# Substitutions in a nanobody against a halobacterial BolA protein

The nanobody covered a helix and the neighbouring strand edge of a BolA family transcriptional regulator from Halobacteria. This surface mixed hydrophobic side chains with several arginines and exposed backbone.

Target sequence: MESQEVSERIESEMPDADVEVVEEDHEDERSDGAHFGVVVVSDGFEGMSRVDRHRAVYDALGEAMGGEIHAVEIRARTHDEAEG

Starting nanobody: EVQLQASGGGLVQPGGSLRLSCAASGITSDDYAMSWYRQAPGKQREVVATIYGEYAMEYQDSVEGRFTISRDMAKNTVYLQMNSLKPEDTAVYFCNAEVAGPPTQNYWGQGTQVTVSS

Predicted structure:
């Protein structure tokens, strides 16, 4: 799975989000899938707890989690939290 | 009824490693995140790392690349592997479970001291 496809899945579920995706360390021989770093910036996260933010991103990736995507490192922030 | 038991702290020299463990019991939902927080003297408690499920993680920028959070689902235990430790990492470390729901519920373990000093 390519970084752009990961980005597109998240943007499809969160159309107001700014999404950056980087494919990280290639440990494919130790796992069946890719490892991605994902930064999602959305004011829709305002008032959401950590668990709710992680769940939102996890759910957006759907069935790819645990298969094509072995692991994801998530940063889910509002624009104020991302400042810069 | 929810109980979190943190362990693994200690004294270590700069550049050293420690592994923290947090054993959880009594959580009846599968919709929760486990986190490590730390609090240095005179500072506010801050989140260090979070894991949701087995495969979704988040790290504080200052520990990225040095700390790794992982989870053993069979043991219901979360680990924080801390490598390349610096004096700035000195703090009491706490594990936390954040269980989704209206309202979100937070559970805290006892702190474990990590001291990085030569």

Numbering is sequential along each chain and follows no antibody scheme. All structures and binding outcomes were computed, and none was measured.

At the start, the binder's CDR2 paired backbone to backbone with the target's Val72 and Ile74, while CDR1 and CDR3 met the helix around the target's Val51. Each mutant was made from, and compared with, the best design so far, called the working design.

## T104K

Modelling of T104K indicated impaired binding. In CDR3, Thr104 had packed on the target's Ser49. The lysine formed a salt bridge with the target's Asp52 but lay near its like-charged Arg55, and the binder's Thr50 and Glu98 lost hydrogen bonds to the target's Arg50. These costs may have outweighed the new ion pair, and Thr104 stayed.

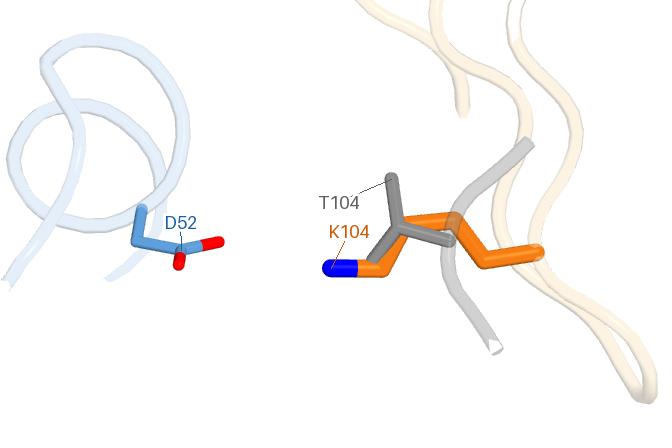
T104K beside the target's Asp52, with the old binder laid onto the new pose; close-ups show old side chains in gray, new ones in orange and target residues in blue. Each close-up shows one of several predicted models, with close polar atoms joined by dashes; the discussion ignores those that don't recur across predictions.

## Y32D/Y52W

With Y32D/Y52W, the target was predicted to be held far more weakly. No reliable pose emerged, and both substitutions were dropped. The binder's Tyr32 in CDR1 had only grazed the target's Val51, whereas Tyr52 in CDR2 had rested on Val51, His54, Arg55 and Tyr58. Tryptophan may have fitted that site poorly, though the aspartate could also have been responsible.

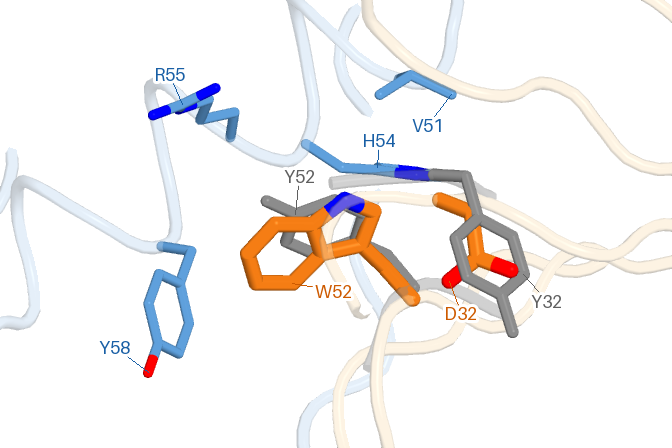
Y52W and Y32D with the target's Val51, His54, Arg55 and Tyr58.

## G53K/Y55W/A56M

The predicted affinity of G53K/Y55W/A56M came out ahead, making it the working design. All three positions lay in CDR2. Lys53 packed on the target's Tyr58, where glycine had made no steady contact. Trp55 kept the contact with the target's His70 and the backbone bond to Val72, exchanging Gly66 for Ala71.

The binder's Ala56 had scarcely reached the target, but methionine packed against its His54, Val57, Tyr58, Val72 and Ile74. Filling this largely hydrophobic pocket between helix and strand plausibly helped, although no substitution was tested alone.

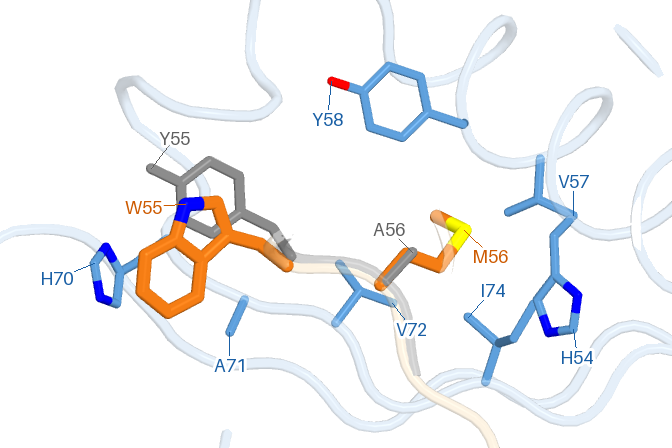
Y55W and A56M with the target's His54, Val57, Tyr58, His70, Ala71, Val72 and Ile74.

## E58T

Computed binding strength for E58T was about level with the working design. Glu58 in CDR2 had formed a salt bridge with the target's Arg50 and a hydrogen bond with His54. Threonine lost the bridge, kept the His54 bond and added one to the target's Ile74 backbone, while the binder's Tyr59 gained a backbone hydrogen bond to Arg75. The exchange apparently balanced, and glutamate was retained.

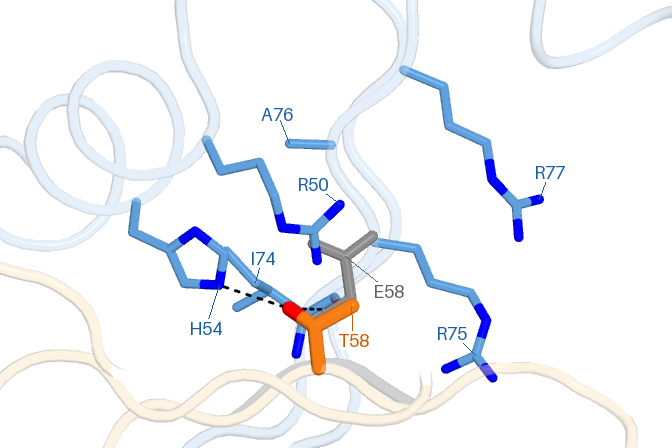
E58T with the target's Arg50, His54, Ile74, Arg75, Ala76 and Arg77.

## D31E/E58Q

The modelled effect of D31E/E58Q was roughly neutral. Glu31 in CDR1 preserved the aspartate's salt bridge with the target's Arg55. Gln58 lost the links to the target's Arg50 and His54 and packed only on Ile74, again suggesting that the Arg50 bridge was dispensable. The working design was unchanged.

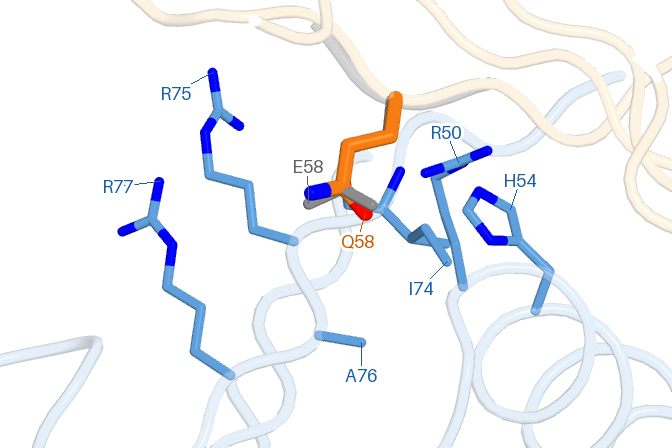
E58Q with the target's Arg50, His54, Ile74, Arg75, Ala76 and Arg77.

## E98L

E98L was expected to leave binding essentially untouched. Leucine at this CDR3 position could not hydrogen-bond to the target's Val51 backbone as glutamate had, but it still packed on that residue. Nonpolar contact seemed sufficient here, but offered no advantage, and Glu98 remained.

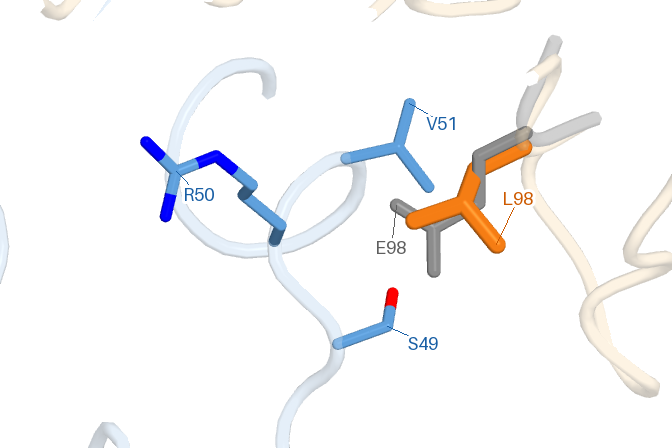
E98L with the target's Ser49, Arg50 and Val51.

## T50I/Y52F/E58Q

Predictions for T50I/Y52F/E58Q showed severely impaired binding. In CDR2, Ile50 still packed on the target's Arg50 and His54 but lacked threonine's hydrogen bond to Arg50. Phe52 kept tyrosine's packing partners, and Gln58 gave up the Arg50 salt bridge. New hydrogen bonds from the binder's Tyr37 to Arg50 and Glu98 to Ser49 did not rescue the mutant, which was discarded.

Since E58Q had been tolerated earlier, suspicion fell on the two lost hydroxyls, or on removing two polar partners of the target's Arg50 together.

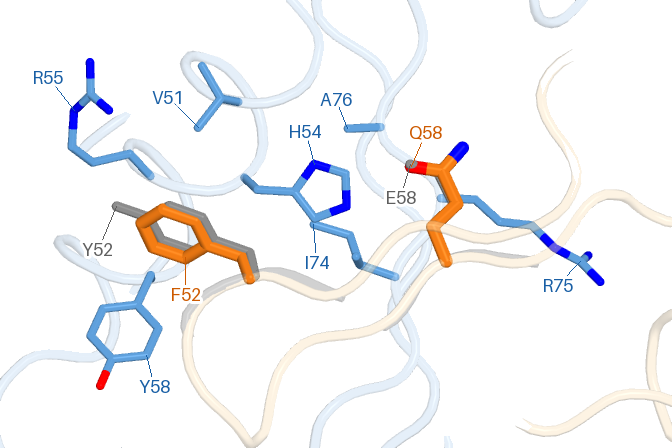
E58Q and Y52F with the target's Val51, His54, Arg55, Tyr58, Ile74, Arg75 and Ala76.

## T50W/W55T/M56I

With T50W/W55T/M56I, the computed hold on the target was weaker. The binder's Trp50 lacked the hydrogen bond to the target's Arg50. Thr55 kept the backbone pairing but left the target's His70 and Ala71 for Met65, and branched Ile56 reached Met65 while losing Val57. Poorer packing or the missing hydrogen bond could have explained the decline, and none of the three was kept.

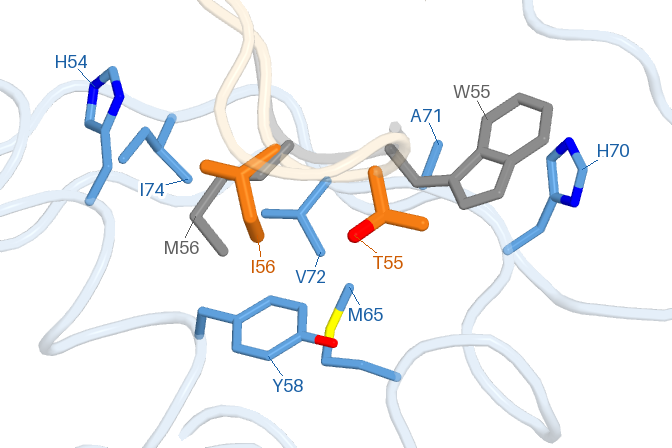
M56I and W55T with the target's His54, Tyr58, Met65, His70, Ala71, Val72 and Ile74.

## S35K/Y52F/Y59D

The predicted affinity of S35K/Y52F/Y59D fell far behind, and without a credible pose the mutant was set aside. The binder's Ser35 had lain just within reach of the target's Arg50, and Tyr59 had packed on Glu73, so both replacements risked like-charge repulsion. Y52F again removed a hydroxyl beside the helix, but its share of the loss was unknown.

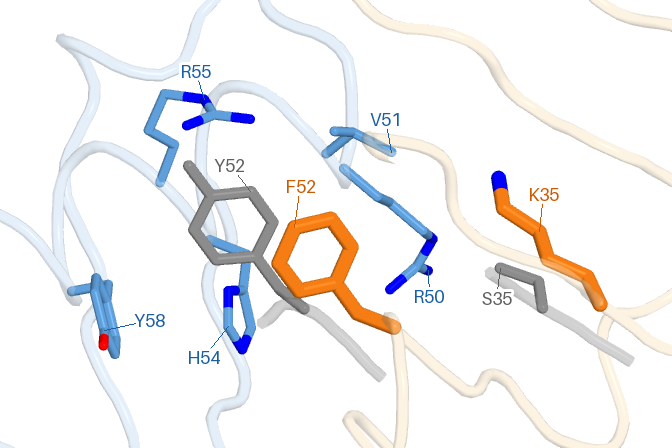
Y52F and S35K with the target's Arg50, Val51, His54, Arg55 and Tyr58.

## K53V/M56S/E58L

Modelled binding for K53V/M56S/E58L was far below that of the working design, which stood. No dependable pose was found. Judging from the old contacts, valine shortened the side chain lying on the target's Tyr58, serine probably left the hydrophobic pocket underfilled, and leucine removed polar links to the target's Arg50 and His54.

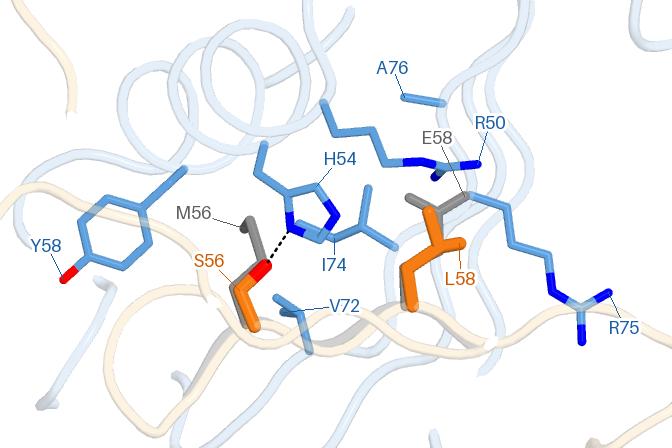
M56S and E58L with the target's Arg50, His54, Tyr58, Val72, Ile74, Arg75 and Ala76.

## E58D/A100S

The computed effect of E58D/A100S was a reduction in binding, so neither was adopted. The shorter Asp58 formed its salt bridge with the target's Arg75 instead of Arg50 and lost the His54 hydrogen bond. Ser100 in CDR3 kept alanine's packing on the target's Val51 and added hydrogen bonds to Asp52 and Arg55. These contacts did not readily explain the result, since Gln58 had shed the same links harmlessly.

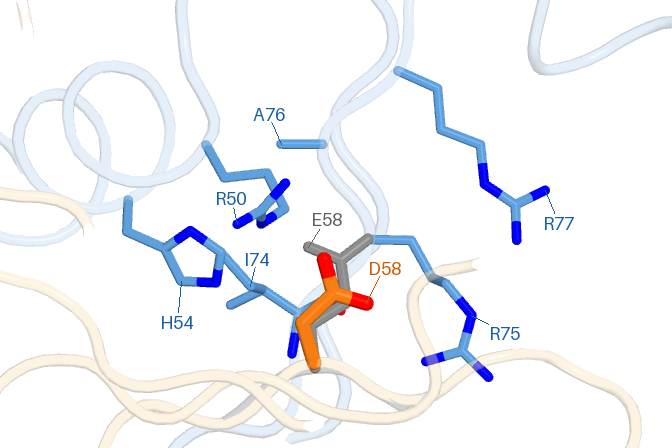
E58D with the target's Arg50, His54, Ile74, Arg75, Ala76 and Arg77.

## W55Y/M56F

W55Y/M56F was expected to improve binding and became the working design. The restored Tyr55 made the same contacts as tryptophan. Phe56 kept all of methionine's partners and added the target's Met65, while the binder's Glu58 gained a hydrogen bond to the target's Ala76 backbone. A rigid aromatic ring probably filled the pocket better, though the two substitutions were not separated.

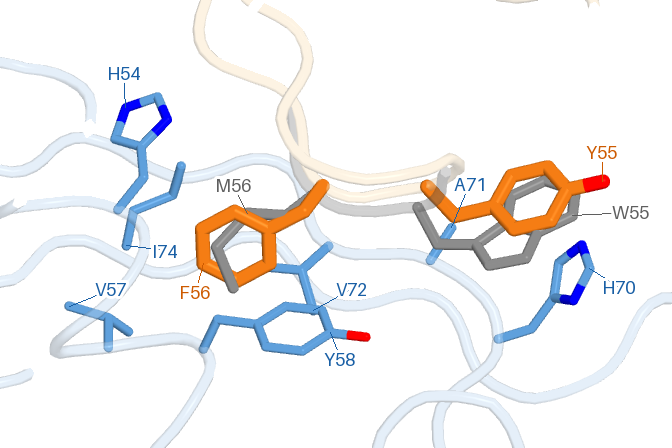
M56F and W55Y with the target's His54, Val57, Tyr58, His70, Ala71, Val72 and Ile74.

## D31Q

Modelling of D31Q indicated improved binding, and it was carried forward. The binder's Asp31 had formed a salt bridge with the target's Arg55, whereas glutamine only brushed Val51 and Arg55. The contacts did not explain the gain, but this single substitution suggested that the bridge was unnecessary.

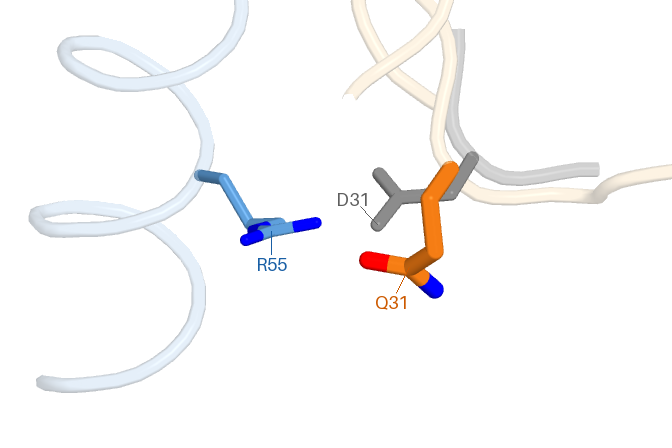
D31Q with the target's Arg55.

## Y55R/F56Y/V99I

With Y55R/F56Y/V99I, the predicted hold on the target was much weaker, and the mutant was dropped. The binder's Arg55 preserved tyrosine's contacts, and Ile99 in CDR3, like valine, hardly met the target. Tyr56 lost packing on the target's His54 and Met65, and the binder's Glu58 lost its bond to Ala76. A hydroxyl may have been unwelcome in the hydrophobic pocket, although the added charge next door could have contributed.

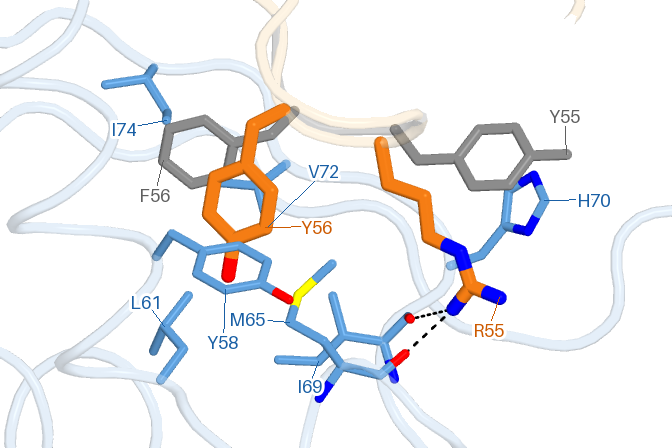
F56Y and Y55R with the target's Tyr58, Leu61, Met65, Ile69, His70, Val72 and Ile74.

## S35I/Y55P/T104I

The modelled affinity of S35I/Y55P/T104I came out far behind, with no trustworthy pose, and nothing was retained. Every earlier posed variant at binder position 55 had bonded to the target's Val72 backbone. Proline, with its constrained ring and no amide hydrogen, may have disrupted that pairing. The isoleucines also replaced small polar residues near the target's Arg50 and Ser49, leaving the cause uncertain.

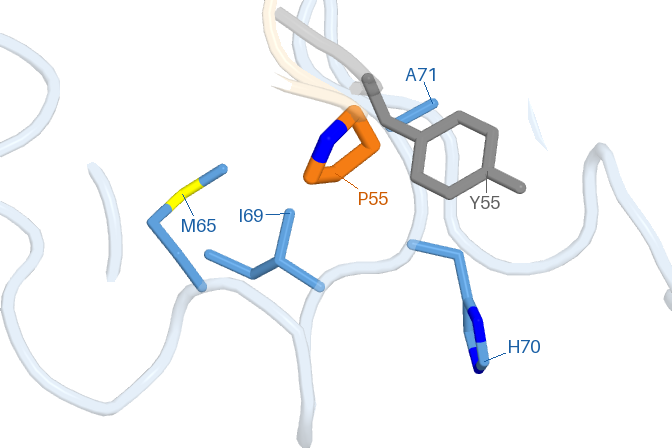
Y55P with the target's Met65, Ile69, His70 and Ala71.

## Y59K/A100R

Predicted binding strength for Y59K/A100R was far lower, and the working design stood. Lys59 replaced tyrosine's packing on the target's Glu73 with a salt bridge. Arg100, where alanine had made only slight contact, paired with the target's Asp52 but pressed against Arg55. The binder also lost backbone-directed hydrogen bonds to the target's Arg50 and Ala76, and its contact with Ser49. As with T104K, repulsion and disturbed neighbouring contacts may have outweighed the ion pairing.

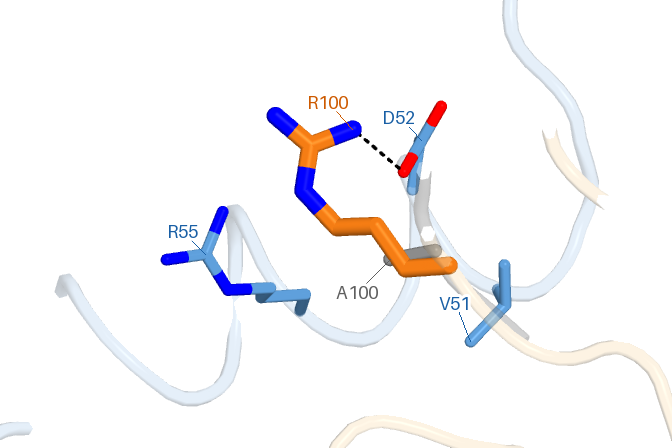
A100R with the target's Val51, Asp52 and Arg55.

## The resulting design and what the target favors

The best design carried D31Q/G53K/A56F relative to the start. It had a confidently modelled interface and was predicted to bind far better.

Final nanobody: EVQLQASGGGLVQPGGSLRLSCAASGITSDQYAMSWYRQAPGKQREVVATIYKEYFMEYQDSVEGRFTISRDMAKNTVYLQMNSLKPEDTAVYFCNAEVAGPPTQNYWGQGTQVTVSS

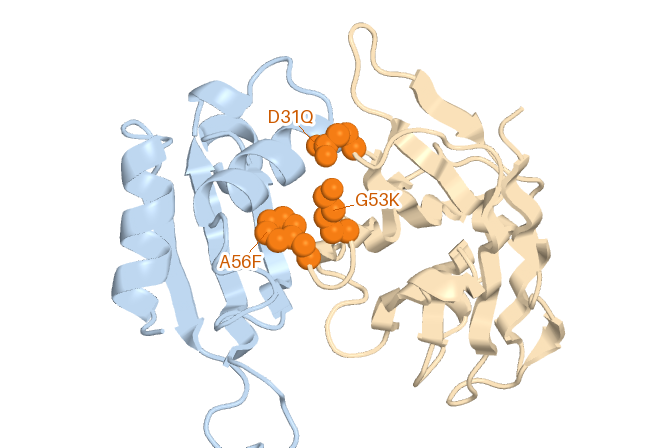
The whole final complex, with the target pale blue, the binder pale orange and side chains that differ from the start as orange spheres.

The predictions favored a binder whose CDR2 paired with the target's Val72 and Ile74 backbone through positions 55 and 57, and placed a large nonpolar side chain at 56 between helix and strand. Phenylalanine featured in the best design, accompanied by an aromatic residue at 55 and Lys53 against the target's Tyr58. The binder's Thr50 and Tyr52 appeared worth preserving, since every mutant that altered either fared worse, albeit alongside other substitutions.

Salt bridges were a poor guide. Neutral glutamine was preferred at binder position 31, position 58 tolerated threonine or glutamine, and 98 accepted leucine. The framework's Asp61 and Glu64 paired with the target's Arg75 but were never varied. The predictions argued against positive CDR3 residues near the target's Asp52 and Arg55 and, less directly, against proline at binder position 55, hydroxyl-bearing residues at 56 and charged replacements for Tyr59.